The target is a YfiR family protein from Sphingomonas: MDALKCGLGLISALALCWAPAAGADTGVATAVKATYLVKFAQYVAWPPSTFANPSAPINLCIVGRDPFGSGIDQAAKGERVDRHPIVVRRMASIDRNSPCHIAFVAGAVAAKALPAVEGAPILTVTDLSETRLHGLMQFDLRGGHIGFQIDDVAARRAGLDISSRLLAIAFSLTSRPAQ

The starting binder is a nanobody: QVQLQESGGGLVQAGGSLRLSCAASGNIDRADRMGWYRQAPGKERELVASIFFFGYKNYADSVKGRFTISRDNAKNTVYLQMNSLKPEDTAVYYCAAQNGGWFSLGPERPEDYRYWGQGTQVTVSS

Co-folded model of the target and the binder:
């Protein structure tokens, strides 16, 4: 398929060519992270009070900078946990009353957003390739592998129950000693 | 102990379709990666497609748009739907699995997989 070729001679005022975004190397990494975000929903239990009804959506909120574009919408298409469809939402800011179950927080907003939802039953996720700030989870790259860190103590304090299957594959885990 | 059993291979005319299945048994409940490799006579084993625990899919360039990998976690089974088959797709197809691995940005290699099936022959005639 001839993806994108400059041929807009009739509309040449800006001479814009739609080229692939710079950083094709990070395109795979970004797609994997989008897939992870959607799939995290299957391994986290939220307090029932965060759902208006048994079919209410699990809201995956992208707060601030959106590195995923349409890729995360495609990853979420048709995805559900039990009767809860996964719905992607985009917003410039977040607070404790935002209808978010997962919140990916990126860009300058992170420093304000993370404290604003501290202790709320919202799985906050950051990306260590872009910020030193920590959510309850953060994406991390080690030795060419894409994974994540989890603060399970903080997640439990926020009312979240993260499956032991997800905890077992984290690069770093803050948790209580095994019972 | 993980055992992988392939099925669905056979002879098909160019342009045809086949669906391969790979059933996993044993302690596979945390296989982070499952996939299909193929090996033609005199060639090295090459990746065809892989699917990670979270459903991320990876395809060799030569099969993109024609092959689809999928996974049924309830049955511990991975599938390869092969459409628009060409004579150059003729090979022994192997199912592979790996526990505990994370997604790697580098190329996937056969040595990154611990468990392998016995293989199933796919032959595409002109």
């Amino acid at each position: 398929m001839d993806a994108l070729k400059c041929g807009l001679g009739l509309i040449s005022a800006l001479a814009l060519c739609w080229a692939p975004a710079a950083g094709a190397d990070t395109g795979v990494a970004t797609a994997v992270k989008a897939t992870y975000l959607v799939k995290f929903a299957q391994y986290v239990a939220w307090p029932p009070s965060t759902f208006a009804n048994p079919s209410a959506p699990i809201n995956l909120c992208i707060v601030g900078r959106d590195p995923f574009g349409s890729g995360i919408d495609q990853a979420a298409k048709g995805e559900r946990v039990d009767r809860h469809p996964i719905v992607v939402r985009r917003m410039a800011s977040i607070d404790r009353n935002s209808p978010c179950h997962i919140a990916f927080v990126a860009g300058a907003v992170a420093a304000k957003a993370l404290p604003a939802v501290e202790g709320a039953p919202i799985l906050t996720v950051t990306d260590l390739s872009e910020t030193r700030l920590h959510g309850l989870m953060q994406f991390d790259l080690r030795g060419g592998h894409i994974g994540f860190q989890i603060d399970d103590v903080a997640a439990r304090r926020a009312g979240l129950d993260i499956s032991s299957r997800l905890l077992a594959i984290a690069f770093s885990l803050t948790s209580r000693p095994a019972q | 102990q993980v055992q992988l059993q392939e099925s669905g291979g056979g002879l098909v005319q160019a342009g045809g379709s086949l669906r391969l299945s790979c059933a996993a048994s044993g302690n596979i409940d945390r296989a982070d990666r499952m996939g299909w490799y193929r090996q033609a006579p005199g060639k090295e084993r090459e990746l065809v497609a892989s699917i990670f625990f979270f459903g991320y899919k990876n395809y060799a360039d030569s099969v993109k748009g024609r092959f689809t990998i999928s996974r049924d976690n309830a049955k511990n089974t991975v599938y390869l739907q092969m459409n628009s088959l060409k004579p150059e797709d003729t090979a022994v197809y192997y199912c592979a699995a790996q526990n505990g691995g994370w997604f790697s940005l580098g190329p996937e290699r056969p040595e990154d997989y611990r468990y392998w099936g016995q293989g199933t022959q796919v032959t595409v005639s002109s």

The site combines target helices, carrying Val32, Tyr36, Arg165 and Ile169, with a strand around Ile146. Numbering runs sequentially along each chain, without an antibody scheme. All structures and binding changes here are computed, not measured. Each mutant is built on and compared with the best design so far, called the reference.

## Ile28 in CDR1

The starting binder cannot be placed reliably, so its Ile28 has no known partners. Is any binding penalty predicted from I28T?

None; the prediction is a bonus, and this mutant becomes the reference. Thr28 makes no consistent target contact, so contacts do not explain the gain.

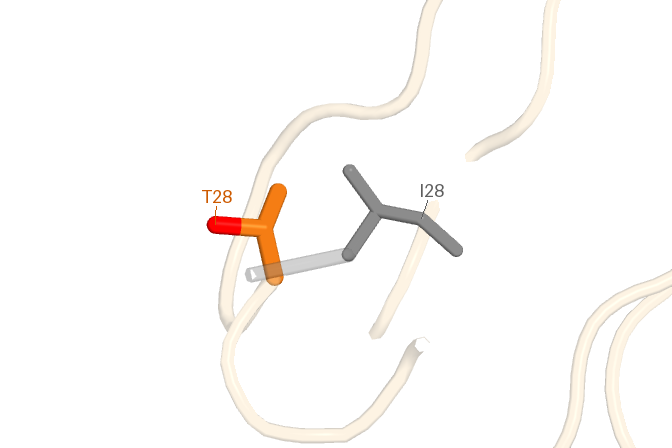
I28T, with no target residue close enough to draw; close-ups show old side chains gray, new ones orange and target residues blue. In every panel, a dashed line is a polar contact in that particular model; the text counts only contacts that most of the models share.

## Leu105 in CDR3

Leu105 rests against target Ala29 and Ile146 and shares a backbone hydrogen bond with Gly144. Does L105P make a better or worse predicted binder?

A far worse one, with no dependable pose. Proline lacks leucine's reach and backbone NH, so packing and hydrogen bonding may both suffer.

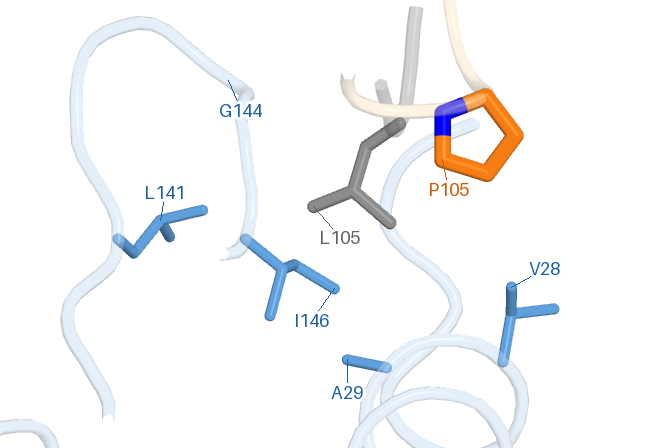
L105P on the reference pose, near target Ala29, Gly144 and Ile146.

## Phe53 in CDR2

Phe53 lies against target Tyr43, Arg165 and Ile169. What happens to predicted binding with F53D?

It deteriorates sharply, and the pose becomes uncertain. Despite the nearby arginine, a small carboxylate probably cannot replace a ring's broad nonpolar surface.

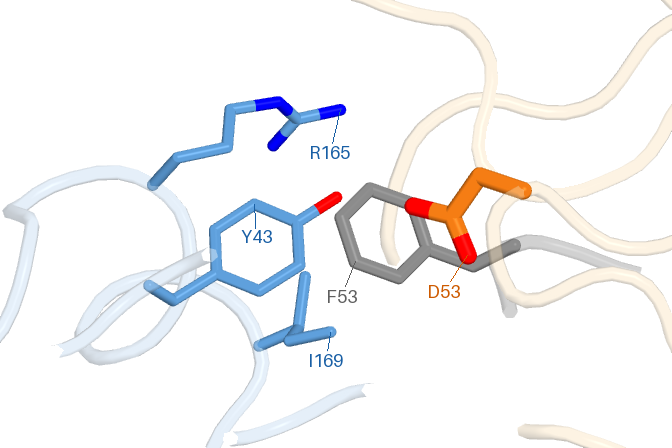
F53D on the reference pose, near target Tyr43, Arg165 and Ile169.

## Phe103 in CDR3

Phe103 covers target Val28 and Val32, while its backbone hydrogen-bonds to Tyr36 and the Ile146 backbone. Does F103R improve predicted affinity?

No, it drops steeply, leaving no reliable placement. The valines probably offer nothing to offset burying a charge.

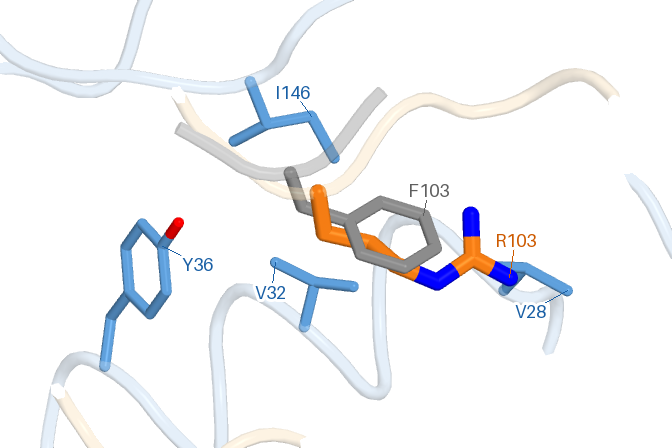
F103R with target Val28, Val32, Tyr36 and Ile146.

## Asp32 in CDR1 and Tyr56 in CDR2

Asp32 forms a salt bridge with target Arg165, and Tyr56 leans on target Ala31 and Val32. Which way does predicted binding move with D32R/Y56K?

Far downward, with no settled pose. Arg32 could repel the target's arginine, and Lys56 brings charge to a nonpolar patch; either or both may be responsible.

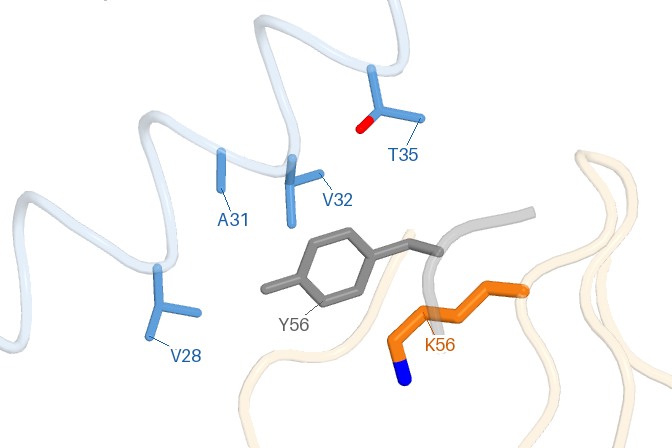
Y56K with target Val28, Ala31, Val32 and Thr35.

## Phe103 and Ser104 in CDR3

Beside the valine-covering Phe103, Ser104 grazes target Gly144 and His145. Is the F103L/S104D mutant expected to hold on as well as the reference?

No, far less well, and its position is unresolved. Leucine may cover the valines poorly, or aspartate may disturb the neighboring backbone bonds; their effects cannot be separated.

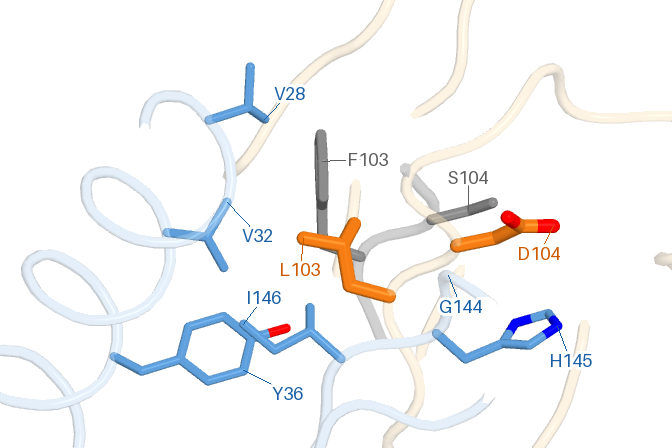
F103L/S104D with target Val28, Val32, Gly144 and His145.

## Tyr56 in CDR2

Tyr56 still meets target Ala31 and Val32. Does Y56H carry a predicted penalty?

No, it brings a bonus and becomes the reference. His56 touches target Val32, Thr35 and Tyr36. Binder Trp102 also gains contact with target Gly147, and binder Leu105 with target Val28, suggesting that the smaller side chain lets the loops settle closer.

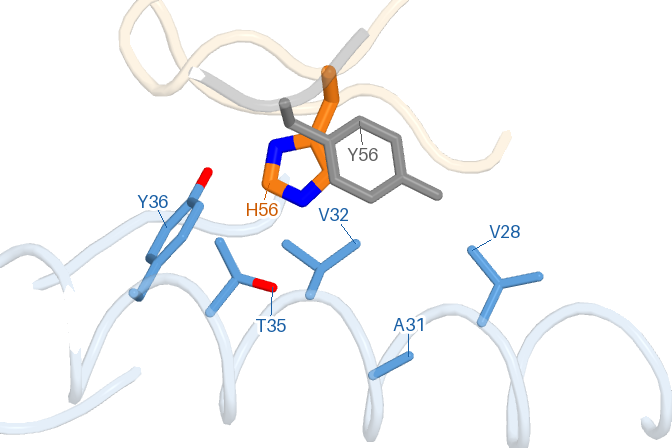
Y56H with target Ala31, Val32, Thr35 and Tyr36.

## Gly101 in CDR3

Gly101 has no regular target partner. Is the binder predicted to be better or worse with G101L?

Much worse, with no trustworthy pose. Lost contacts cannot explain this, but glycine may permit a bend or tight fit that leucine prevents.

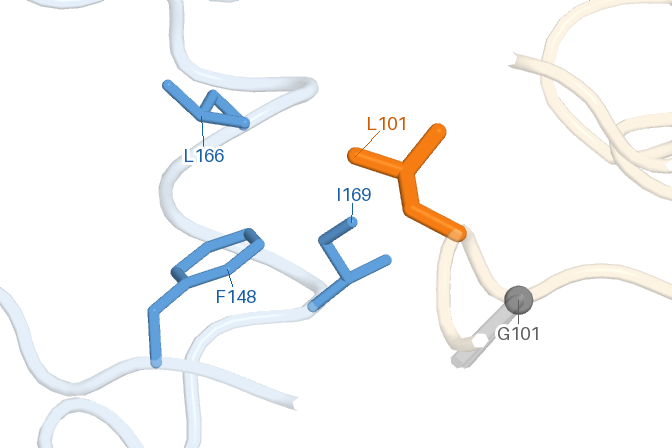
G101L with target Phe148, Leu166 and Ile169.

## Pro107 in CDR3

Pro107 makes no lasting contact with the target. What becomes of predicted binding with P107I?

It stays about level, and the reference keeps proline. Ile107 finds no stable partner either, so this position probably contributes little.

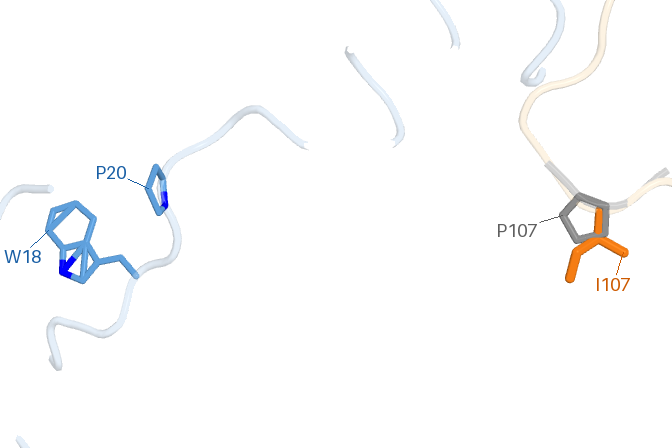
P107I with target Trp18 and Pro20.

## Phe54 in CDR2

Phe54 nestles among target Tyr36, Lys39, Phe40, Tyr43, Phe148 and Leu166. Does F54Y raise predicted affinity?

No, it falls heavily, and no clear pose remains. This largely aromatic pocket probably lacks room or a hydrogen-bond partner for the added hydroxyl.

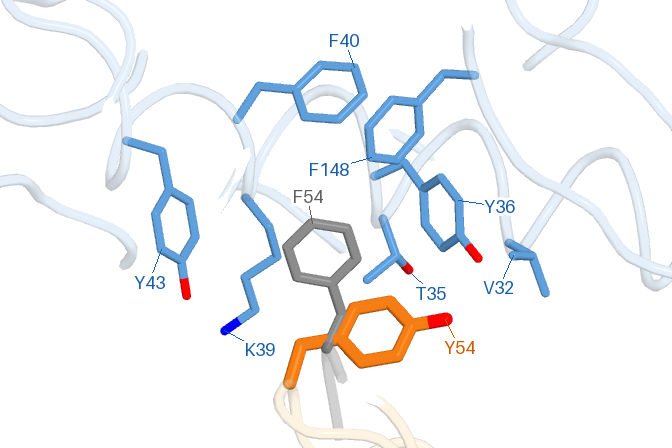
F54Y on the reference pose, near target Tyr36, Lys39, Phe40, Tyr43 and Phe148.

## Ser104 in CDR3

Ser104 only brushes target Gly144 and His145. In which direction does S104H move modelled binding?

Downward. His104 presses more fully on both residues, but more contact need not mean a better fit: its bulk may strain the backbone pairing on either side.

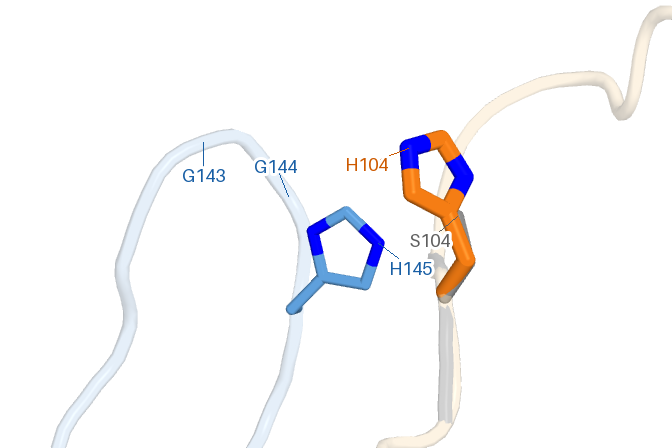
S104H with target Gly143, Gly144 and His145.

## Leu105 and the helix face

Leu105 now touches target Asp25, Val28, Ala29 and Ile146, keeping its backbone bond to Gly144. Is the L105H mutant predicted to grip as well as before?

No, much less well, and it cannot be placed with confidence. Histidine retains the backbone NH that proline lacks, so the two results suggest that leucine's nonpolar shape itself matters.

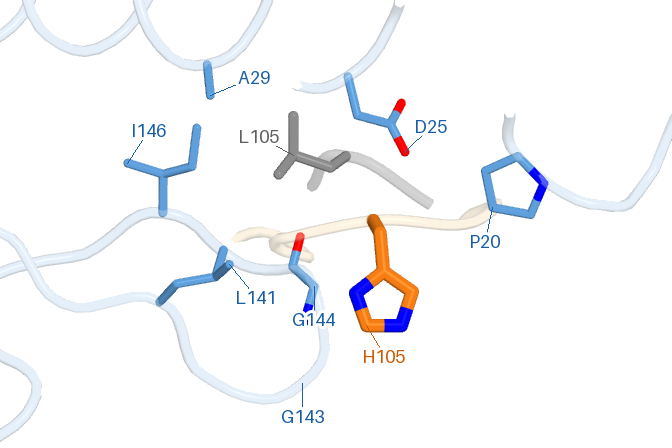
L105H on the reference pose, near target Asp25, Ala29, Gly144 and Ile146.

## Phe103 and the valines

Phe103 still spans target Val28 and Val32, with backbone bonds to Tyr36 and Ile146. Is a penalty predicted for F103N?

Yes, a large one, and the pose is in doubt. Asparagine is probably too short and polar to cover the valines.

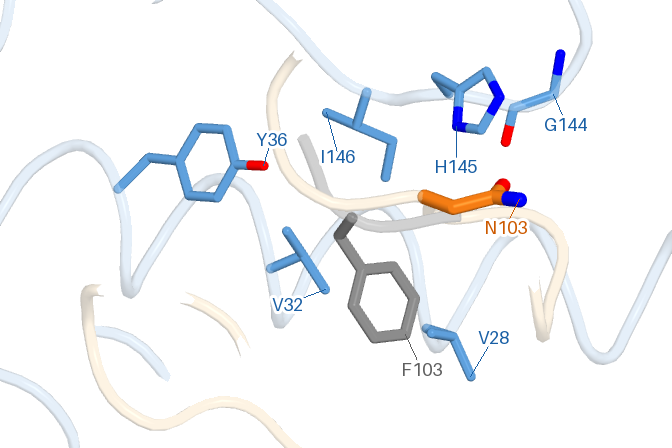
F103N with target Val28, Val32, Tyr36 and Ile146.

## His56 in CDR2 and Phe103 in CDR3

His56 contacts target Val32, Thr35 and Tyr36, and Phe103 shares that valine and reaches Val28. Does H56L/F103Y yield a better or worse predicted binder?

A far better one, which becomes the reference. Both new residues keep their predecessors' partners, including the backbone bonds at 103, so contacts alone do not explain the gain. Leucine may suit the helix surface better, while tyrosine preserves the aromatic ring, but neither can be credited separately.

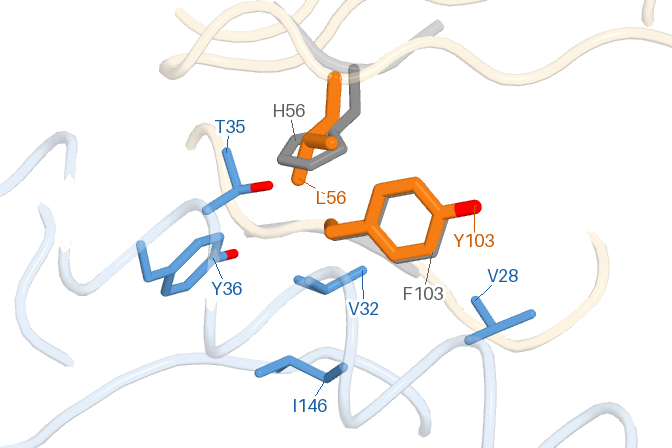
H56L/F103Y with target Val28, Val32, Thr35, Tyr36 and Ile146.

## Asp29 and Asp32 in CDR1

Asp29 skims target Arg165, and Asp32 forms the salt bridge to it. How does predicted binding respond to D29L/D32G?

It deteriorates. Neither replacement engages the target consistently. Binder Phe52 gains target Tyr36 and Leu105 packs against Gly144, but Leu56 loses Tyr36, and Trp102 loses Gly147 and its hydrogen bond to Ile169. Removing the acidic side chains plausibly lets the binder shift, though their shares are unknown.

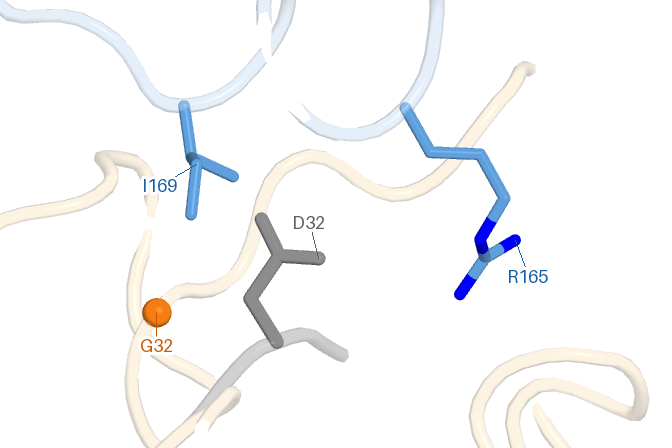
D32G with target Arg165 and Ile169.

## Ala31 in CDR1

The binder's Ala31 has no persistent target contact. Does A31I improve computed affinity?

No, it drops. The Ile31 backbone hydrogen-bonds to target Arg165, and binder Leu105 packs against Gly144. However, binder Trp102 loses its packing and hydrogen bond with target Ile169, and Tyr103 leaves target Val28. The extra bulk may displace CDR3.

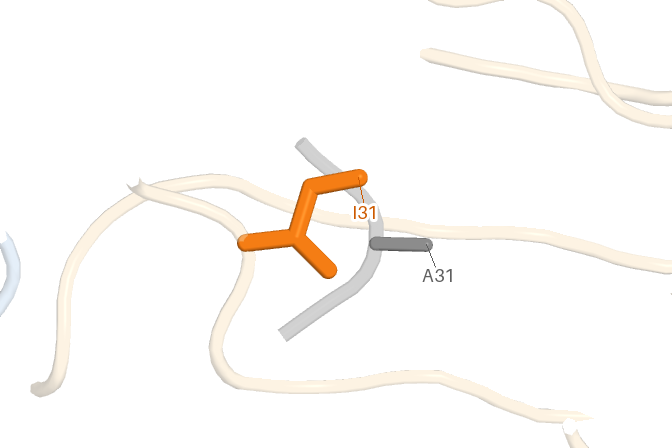
A31I, with no target residue close enough to draw.

## What this target favors

The best design carries I28T/Y56L/F103Y: QVQLQESGGGLVQAGGSLRLSCAASGNTDRADRMGWYRQAPGKERELVASIFFFGLKNYADSVKGRFTISRDNAKNTVYLQMNSLKPEDTAVYYCAAQNGGWYSLGPERPEDYRYWGQGTQVTVSS

It is predicted to bind far better than the start, with moderate confidence in the interface.

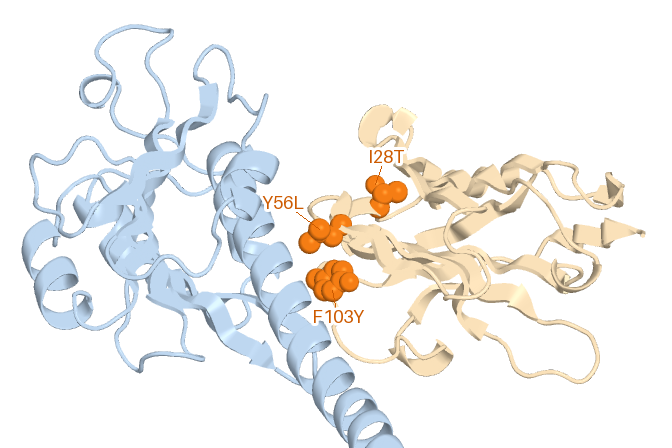
The final complex, with the target pale blue, the binder pale orange and side chains that differ from the start as orange spheres.

The predictions favor a largely nonpolar interface built on CDR2 and CDR3. Binder Phe53 covers target Tyr43, Arg165 and Ile169, while Phe54 fills the aromatic pocket. Leu56, an aromatic ring at 103 and Leu105 cover the helix from target Val28 to Tyr36. Binder Trp102, never varied, lies against target His145, Gly147, Ile169 and Phe171.

Polar contacts complete the fit: binder backbone at 103 and 105 pairs with target Ile146 and Gly144, and binder Asp32 meets target Arg165. The predictions also favor keeping Thr28, although it makes no consistent contact.

They disfavor charged or small polar side chains in place of the rings at 53 and 103, a hydroxyl at 54, proline or histidine at 105, loss of the CDR1 aspartates, and added bulk at 31, 101 or 104.